# Fitting a minibinder to a NIPSNAP protein

The target is a NIPSNAP protein from Propionibacteriales, or possibly one domain of it: MFFRCDRYVVVDGKADAFTAFFTRHVLPVREKYGARLVGRWQTEDEVEVLVIWAYESRQAAEEADRLVEQDPATAEARAFLERYLEPICVEQAQLPLYSTVPLGQTALRGLAFR

The starting binder has 90 residues: MTSEEIAQLMYIILEAIAQHSALIGSGKKISKKQFKKLKKALEEGIEAAKILEKRFRPAKENQGYSMKELREMLESDLAELEEVYKEQNS

Predicted starting complex, target first:
């Protein structure tokens, strides 16, 4: 099993815009290609957002990323952001987390890929 | 806190949950060495979840776990590990 940690620093005052963008344009296309959302969290000031994704394997995560980038919904999401000429995020980072456990042996609710 | 520090704490939490599930789900007798190693991992996961719980709350419309829920899962997993080990050695 493979996890990915995505961290975003959101433009002050744009937390609701980030949530709407994430929910409408990011989450559905990632789930379409086999990503499972572990959770999405934010700091009390709403500036920092943490997202954890789970995948069957590192290879599945890499394939999902390729498919997401090729999906027309991703191009539509990118075009949508460009029309407003305003950034939603000032920073983002993507960090892999490697599990030593084979996929079929976890009972994480919502992450059970058995 | 850096992205790397956050990621490491999340790794500790998620790996402990996954390792517990794999060991319990195997149905095999748990050795003393396996028990001590997994207990320590779960305890470290609980402490990692407490740290993240202080800094992070569920985002609006979160469709996944809260940090509190992850900590409670770890605490439940630790209790289950102890119960299963006790039963296997009674």
């Amino acid at each position: 099993m493979f996890f990915r940690c995505d961290r975003y620093v959101v433009v002050d005052g744009k937390a609701d815009a980030f949530t709407a963008f994430f929910t409408r344009h990011v989450l559905p296309v990632r789930e379409k290609y086999g990503a499972r959302l572990v959770g999405r969290w934010q700091t009390e000031d709403e500036v920092e957002v943490l997202v954890i994704w789970a995948y069957e394997s590192r290879q599945a995560a890499e394939e999902a990323d390729r498919l997401v980038e090729q999906d027309p919904a991703t191009a539509e999401a990118r075009a949508f952001l460009e029309r407003y000429l305003e950034p939603i995020c000032v920073e983002q980072a993507q960090l892999p987390l490697y599990s030593t456990v084979p996929l079929g042996q976890t009972a994480l609710r919502g992450l059970a890929f058995r | 806190m850096t992205s790397e520090e956050i990621a490491q704490l999340m790794y500790i939490i998620l790996e402990a949950i996954a390792q517990h599930s794999a060991l319990i789900g195997s149905g095999k007798k748990i050795s003393k060495k396996q028990f001590k190693k997994l207990k320590k991992a779960l305890e470290e996961g609980i402490e990692a979840a407490k740290i993240l719980e202080k800094r992070f709350r569920p985002a609006k419309e979160n469709q996944g776990y809260s940090m509190k829920e992850l900590r409670e899962m770890l605490e439940s997993d630790l209790a289950e590990l102890e119960e299963v080990y006790k039963e296997q050695n009674s």

The site is a face of the target's β-sheet, including Phe3, Cys5, Trp41, Leu50, Ile52, Leu95 and Leu97, together with the stretch from Ser99 to Ala107. The binder lays its first helix across this surface, while the loop between its second and third helices follows target residues 38–44.

All structures and binding effects here are computed, not measured in a laboratory. Each candidate is compared with the baseline, the best design up to that point, and substitutions always refer to the binder.

## The sheet face and the neighboring target loop

Binder Phe56 rests against target Trp41, Gln42, Thr43, Glu48 and Leu50. Does F56D change the binder's hold?

Result: Yes, the predicted hold weakens. Asp56 only grazes Trp41, the binder shifts, and its Ala7 leaves target Cys5 and Leu95. A short, charged side chain probably cannot replace the ring's broad nonpolar surface, and may be repelled by Glu48.

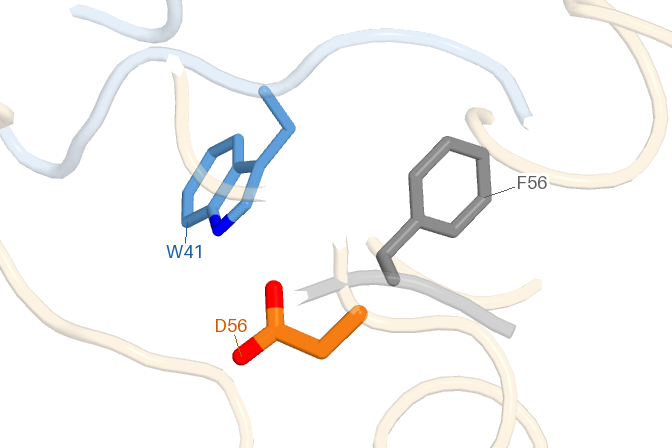
F56D beside target Trp41, with the old binder laid onto the new pose, the old side chain gray, the new one orange and target residues blue. In every panel, a dashed line is a polar contact in that particular model; the description keeps to bonds found in a majority of the models.

Binder Glu15 hydrogen-bonds to target Ser99 and Thr100, including the latter's backbone. Where does E15S stand relative to the baseline?

Result: Behind it in predicted binding. Ser15 finds no lasting partner, and binder Gln19 also loses its bond to Thr100. Serine is polar, but apparently lacks the reach and the two accepting oxygens of glutamate.

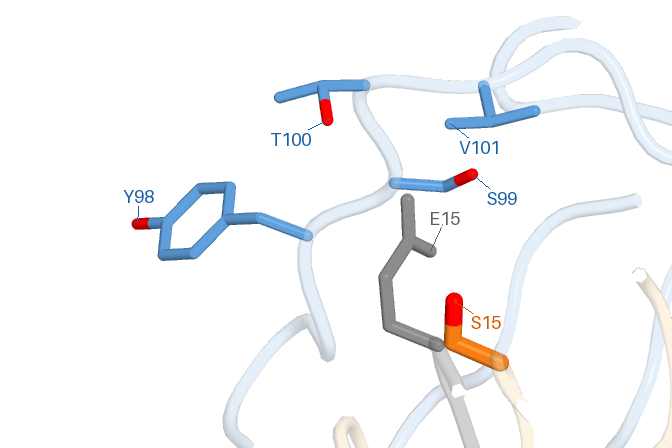
E15S with target Tyr98, Ser99, Thr100 and Val101.

Binder Met67, in the third helix, leans on target Trp41. Should M67F be a priority to make?

Result: No, predicted binding falls. Phe67 reaches both Trp41 and Leu50, but binder Met10 loses Trp41 and binder Tyr65 stops packing against target Val38. The rigid ring may crowd neighbors that flexible methionine accommodates.

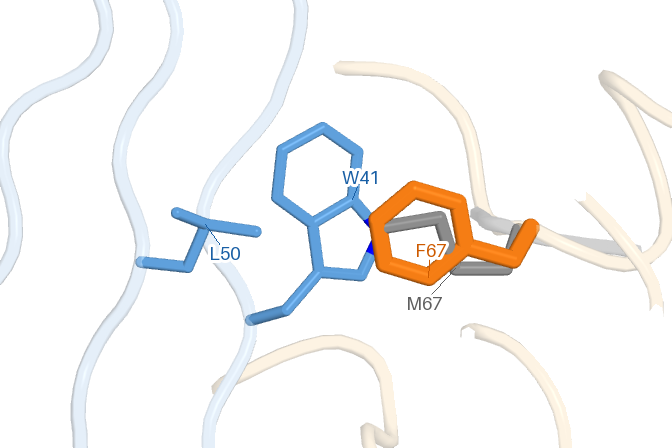
M67F with target Trp41 and Leu50.

Binder Leu14 sits against target Phe3. Does swapping in L14A alter the grip?

Result: Yes, the modelled grip is far weaker. Ala14 still touches Phe3, but binder Met10 loses target Leu50, and contacts with target Thr100 and Val101 lapse farther along the helix. Removing three carbons probably leaves a hydrophobic space underfilled.

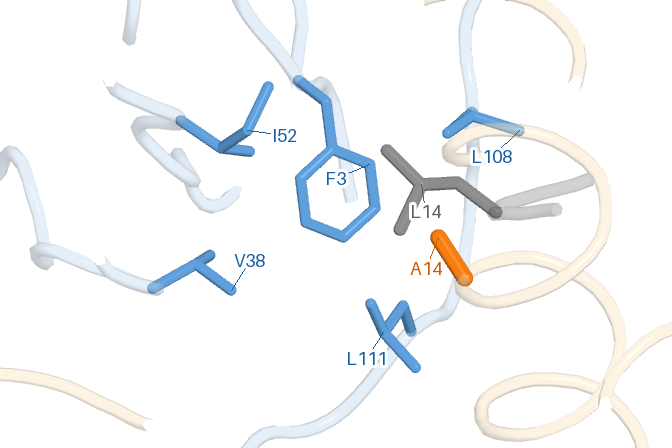
L14A with target Phe3, Val38, Ile52, Leu108 and Leu111.

Binder Ala18 touches target Val101. How does A18L compare with the baseline?

Result: It comes out ahead in predicted binding and becomes the baseline. Leu18 keeps Val101 and adds target Met1, Phe3 and Ala107. It seems to fill a nonpolar hollow that alanine leaves open, outweighing the loss of binder Met10's contact with target Trp41 and Gln19's bond to target Thr100.

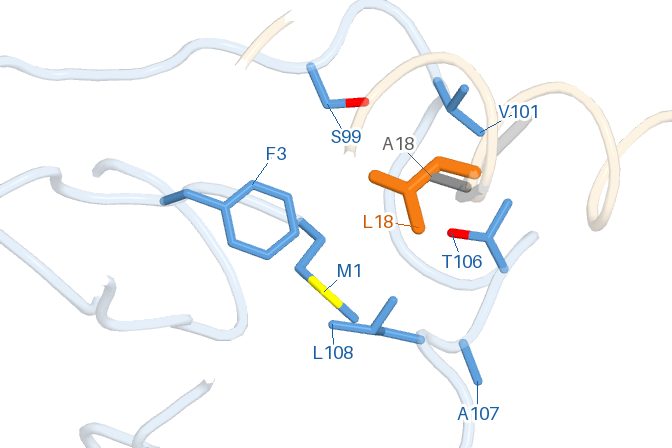
A18L with target Met1, Phe3, Val101 and Ala107.

## The binder's loop and the start of its first helix

Binder Glu61 brushes target Thr23 and Arg40, Gln63 brushes target Leu27 and Leu37, and Met73 has no regular partner. Does the combination E61Y, Q63V and M73D deserve priority?

Result: Not particularly; predicted binding is about unchanged, so the baseline stays. Tyr61 settles against Thr23 and Leu27, Val63 meets Leu37, and Asp73 grazes target Arg114. Losses elsewhere, including binder Lys60's backbone bond to Arg40, may cancel the new packing.

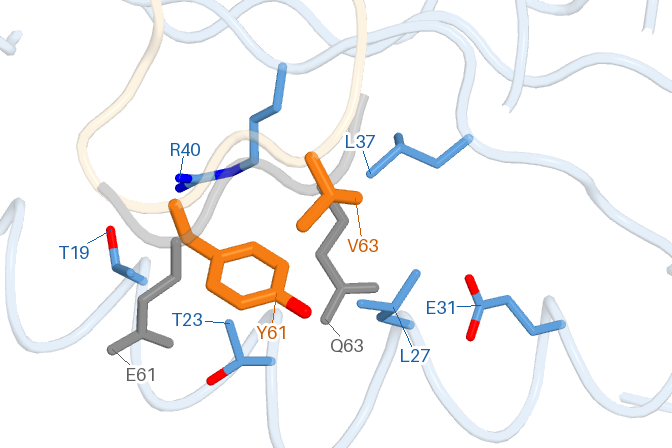
E61Y and Q63V with target Thr23, Leu27, Leu37 and Arg40.

Binder Ala59 pairs backbones with target Arg40 and nestles against Arg40, Trp41 and Gln42. Glu15 bonds to target Ser99 and Thr100, while Glu80 makes no consistent contact. Do E15Y, A59Y and E80S together change the hold?

Result: Yes, the computed hold loosens. Tyr15 and Ser80 have no stable partners. Tyr59 bonds to target Asp16 and meets Thr19 and Gln42, but gives up the backbone pairing. Lost hydrogen bonds at either 15 or 59 could be responsible.

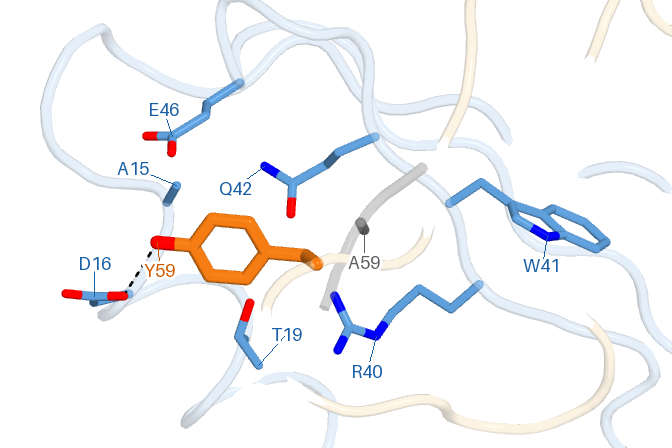
A59Y with target Asp16, Thr19, Arg40, Trp41 and Gln42.

Binder Ala7 fits against target Cys5 and Leu95. Where does A7E place?

Result: Far behind the baseline in predicted binding. Glu7 lies against Leu95 and Leu97 instead, and binder Tyr11 loses Leu97. The likely problem is a larger, charged group in a tight nonpolar space.

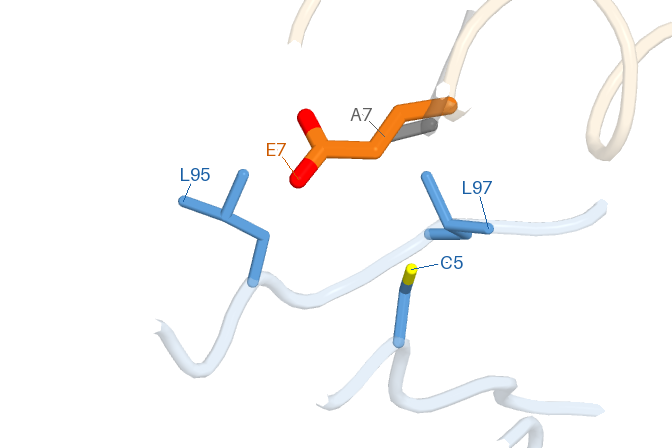
A7E with target Cys5, Leu95 and Leu97.

Binder Gln63 only skims target Leu27 and Leu37. Is Q63K worth prioritizing?

Result: There is no particular reason to; expected binding stays about the same, and the substitution is set aside. Lys63 just reaches Leu27 and forms no salt bridge, suggesting that its charge has little to do here.

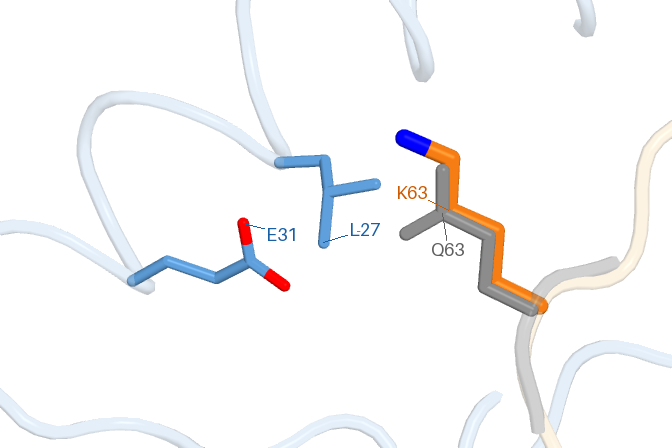
Q63K with target Leu27 and Glu31.

Binder Ser3 hydrogen-bonds to target Arg7. Arg57 pairs backbones with target Gln42 and forms salt bridges with Glu44 and Glu46, while Pro58 grazes target Arg40 and Trp41. With S3Y, R57F and P58M, does the binder hold on differently?

Result: Not really, by prediction, and the baseline stands. Tyr3 bonds to the backbones of target Cys5 and Leu95, but binder Ala7 loses both residues. Phe57 keeps the backbone pairing without the salt bridges, and Met58 stays marginal. Gains and losses may balance.

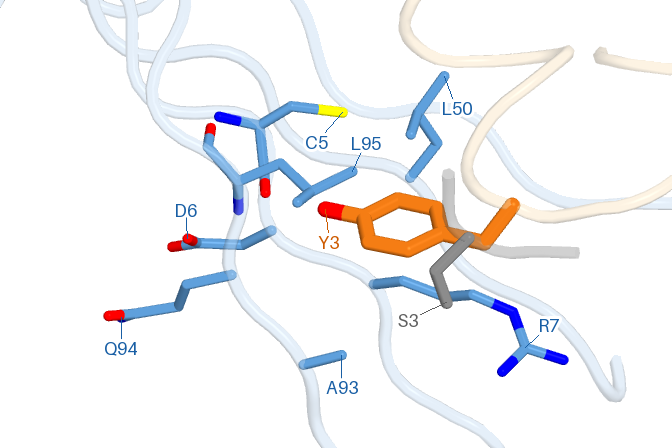
S3Y with target Cys5, Arg7, Ala93 and Leu95.

Binder Glu61 lightly touches target Thr23 and Arg40. Where does E61D stand?

Result: Level with the baseline in modelled binding, so it is not adopted. Asp61 still skims Arg40. Shortening an acid that is hardly engaged appears to cost little.

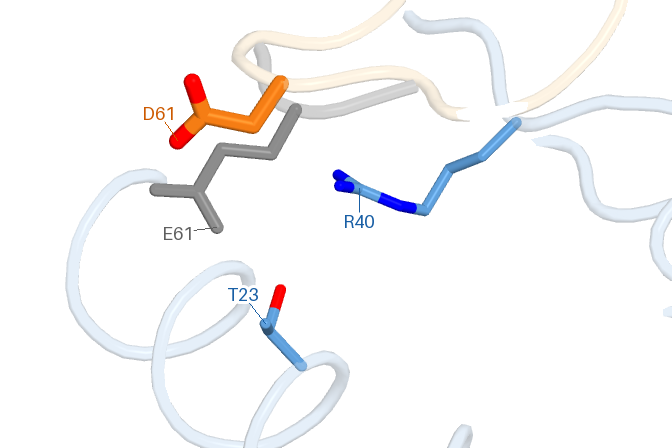
E61D with target Thr23 and Arg40.

## The middle of the first helix and the loop's backbone

Binder Leu14 contacts target Phe3, Glu15 bonds to target Ser99 and Thr100, and Arg55 touches target Thr43 and forms a salt bridge with Glu48. Should L14I, E15L and R55H be made together?

Result: No, predicted binding drops sharply. Ile14 keeps Phe3, but Leu15 cannot make glutamate's hydrogen bonds and His55 loses the salt bridge. Binder Leu18 also leaves target Met1 and Val101. The damage at 15 echoes E15S, though any of the three may contribute.

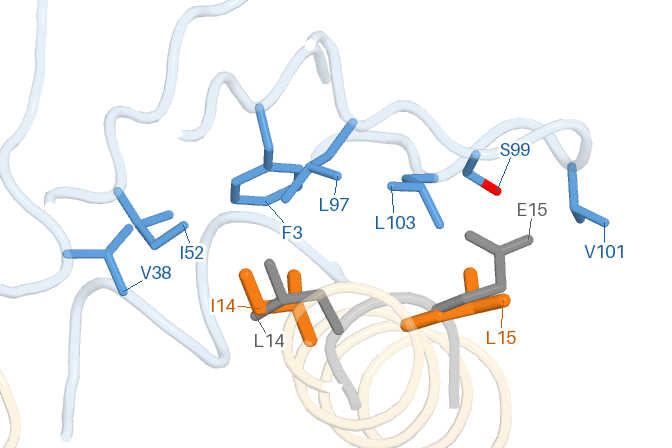
L14I and E15L with target Phe3, Ile52, Ser99 and Val101.

Binder Tyr11 lies on target Leu97, Ile17 has no steady partner in this baseline, and Glu61 brushes target Thr23 and Arg40. Do Y11R, I17V and E61A change the grip?

Result: Yes, the predicted grip weakens. Arg11 bonds to the backbone of target Tyr98 but abandons Leu97, while Val17 and Ala61 make only glancing contacts. Losing the ring's cover over Leu97 is a plausible cause, though it is not tested alone.

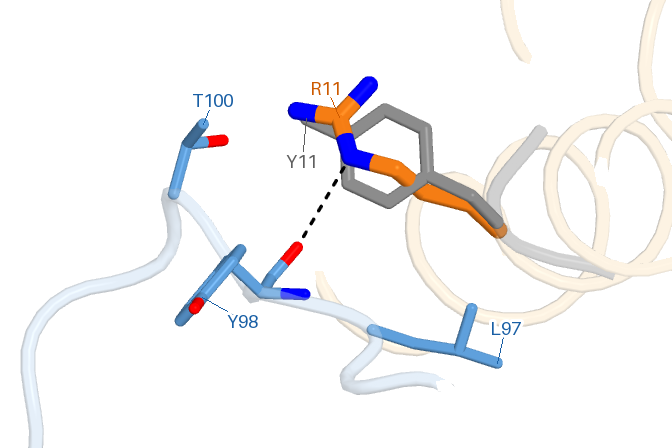
Y11R with target Leu97, Tyr98 and Thr100.

Binder Tyr11 covers target Leu97, Lys60 forms a salt bridge with target Asp16 and a backbone bond to Arg40, and Gln63 skims target Leu27 and Leu37. How does the candidate with Y11H, K60P and Q63K compare?

Result: It is ahead in predicted binding, and all three substitutions join the baseline. His11 both contacts Leu97 and bonds to the backbone of target Tyr98. Pro60 gives up the salt bridge but keeps the Arg40 bond, and may stiffen the loop. Lys63 remains marginal. Since Q63K alone changes little, the benefit probably involves the other two, whose shares cannot be separated.

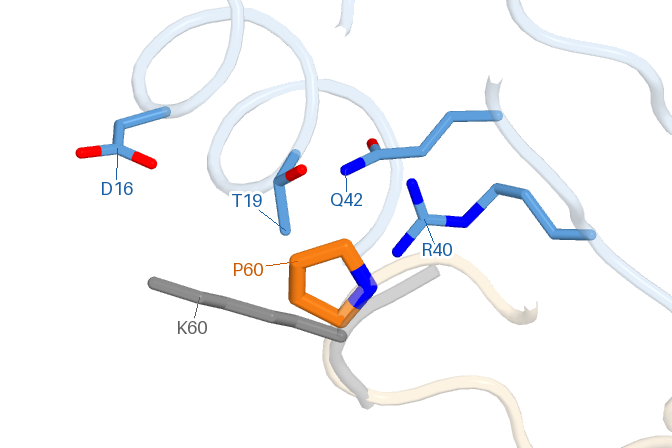
K60P with target Asp16, Thr19, Arg40 and Gln42.

Binder Met10 sits among target Trp41, Leu50 and Ile52. Does M10R merit priority?

Result: No, predicted binding is much worse. No reliable bound arrangement emerges, so new contacts cannot be described. Burying a positive charge in this hydrophobic patch is the likely obstacle.

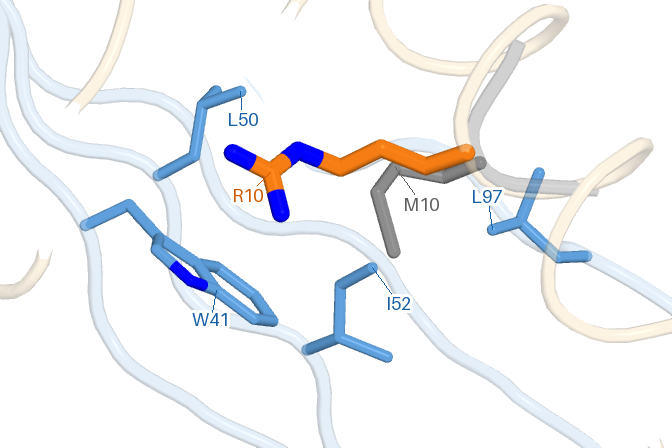
M10R with target Trp41, Leu50, Ile52 and Leu97.

Binder Ala7 meets target Cys5 and Leu95, Ala59 pairs backbones with target Arg40 beside Trp41 and Gln42, and Glu69 grazes target Arg114. Do A7I, A59Y and E69D affect the hold?

Result: Yes, the computed hold is far poorer. Ile7 adds target Leu97, which binder His11 then loses. Tyr59 reaches target Thr19 but again forfeits the backbone pairing, and Asp69 has no lasting contact. Bulk at 7, 59 or both may push the surfaces out of register.

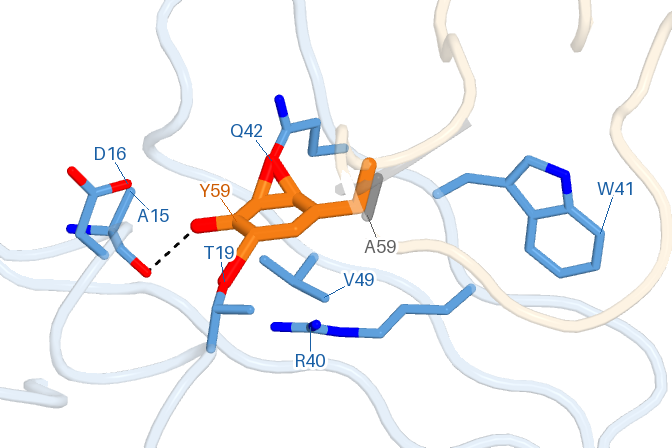
A59Y with target Thr19, Arg40, Trp41 and Gln42.

## The flanks of the helices and loop

Binder Ile12 and Glu82 have no regular target partners, and Glu61 skims target Thr23 and Arg40. Where do I12L, E61G and E82K together stand?

Result: Level in predicted binding, so the baseline is kept. None of the new residues engages the target steadily, which probably explains why even a charge reversal is tolerated.

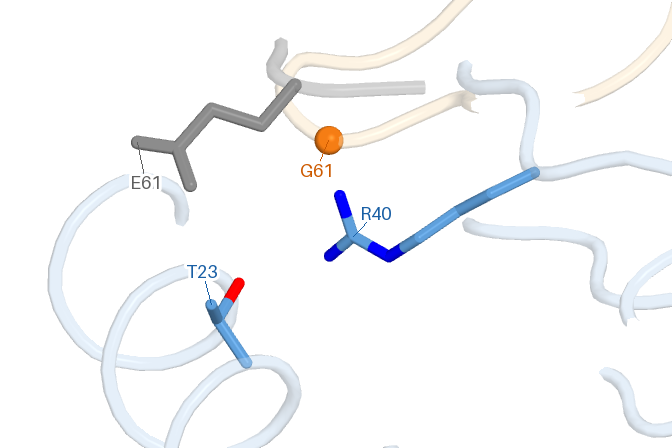
E61G with target Thr23 and Arg40.

Binder Gln8 makes no persistent contact with the target. Should Q8R be prioritized?

Result: There is little reason to; expected binding is about the same, and the baseline remains. Arg8 finds no partner either. Binder Met10 loses its contact with target Trp41, without an evident cost.

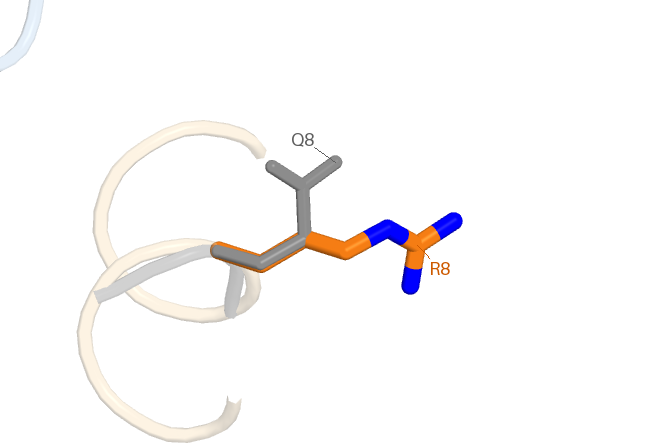
Q8R, with no target residue close enough to be drawn.

Binder Glu61 brushes target Thr23 and Arg40. Does E61G by itself change the hold?

Result: Not really; the predicted hold is as before, and it is not carried forward. Gly61 has no steady contact, while binder Gln19 picks up target Val101 and binder Asn62 meets target Gly39. As with E61D, this side chain seems to matter little.

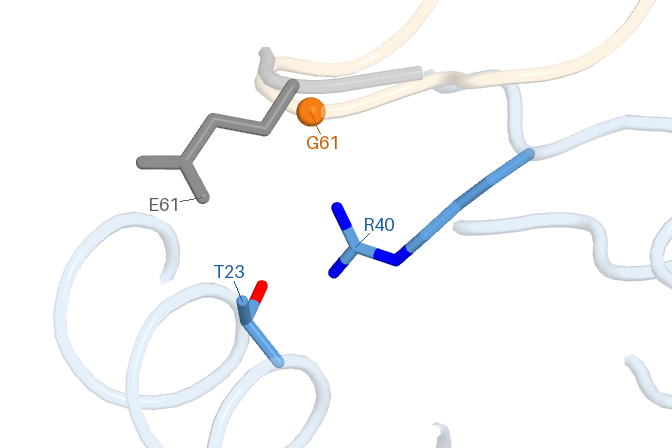
E61G on its own, beside target Thr23 and Arg40.

## The whole interface

The best design overall carries Y11H, A18L, K60P and Q63K. It is predicted to bind better than the start, with a confidently modelled interface.

Its sequence is: MTSEEIAQLMHIILEAILQHSALIGSGKKISKKQFKKLKKALEEGIEAAKILEKRFRPAPENKGYSMKELREMLESDLAELEEVYKEQNS

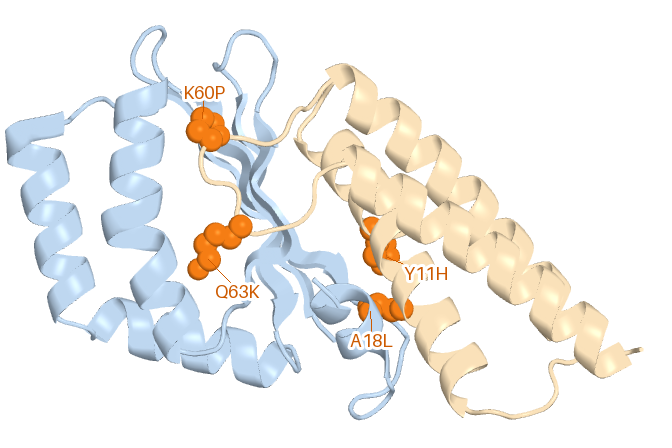
The final complex, with the target pale blue, the binder pale orange and side chains that differ from the start shown as orange spheres.

The predictions favor a first helix whose side chains match the room available on the target's sheet. That means small Ala7 against target Cys5 and Leu95, uncharged Met10 among target Trp41, Leu50 and Ile52, and Leu14 and Leu18 around target Phe3. Glu15 supplies hydrogen bonds to target Ser99 and Thr100 that no tested replacement keeps. His11 combines a ring over target Leu97 with a bond to Tyr98's backbone, although its support comes from a combined candidate.

Along target residues 38–44, the predictions favor aromatic Phe56 and flexible Met67 against Trp41, with a binder loop that keeps its backbone pairing. Small Ala59 appears to suit that pairing, and Pro60 is compatible with it. Binder positions 8, 12, 61, 63 and 82 look permissive.

The models argue against charge at binder positions 7, 10 and 56, shrinking Leu14, and a rigid ring at 67, and less directly against bulk at 7 or 59. Extra size is favored where it fills a nonpolar hollow, as at 18, while leaving the main neighboring contacts in place.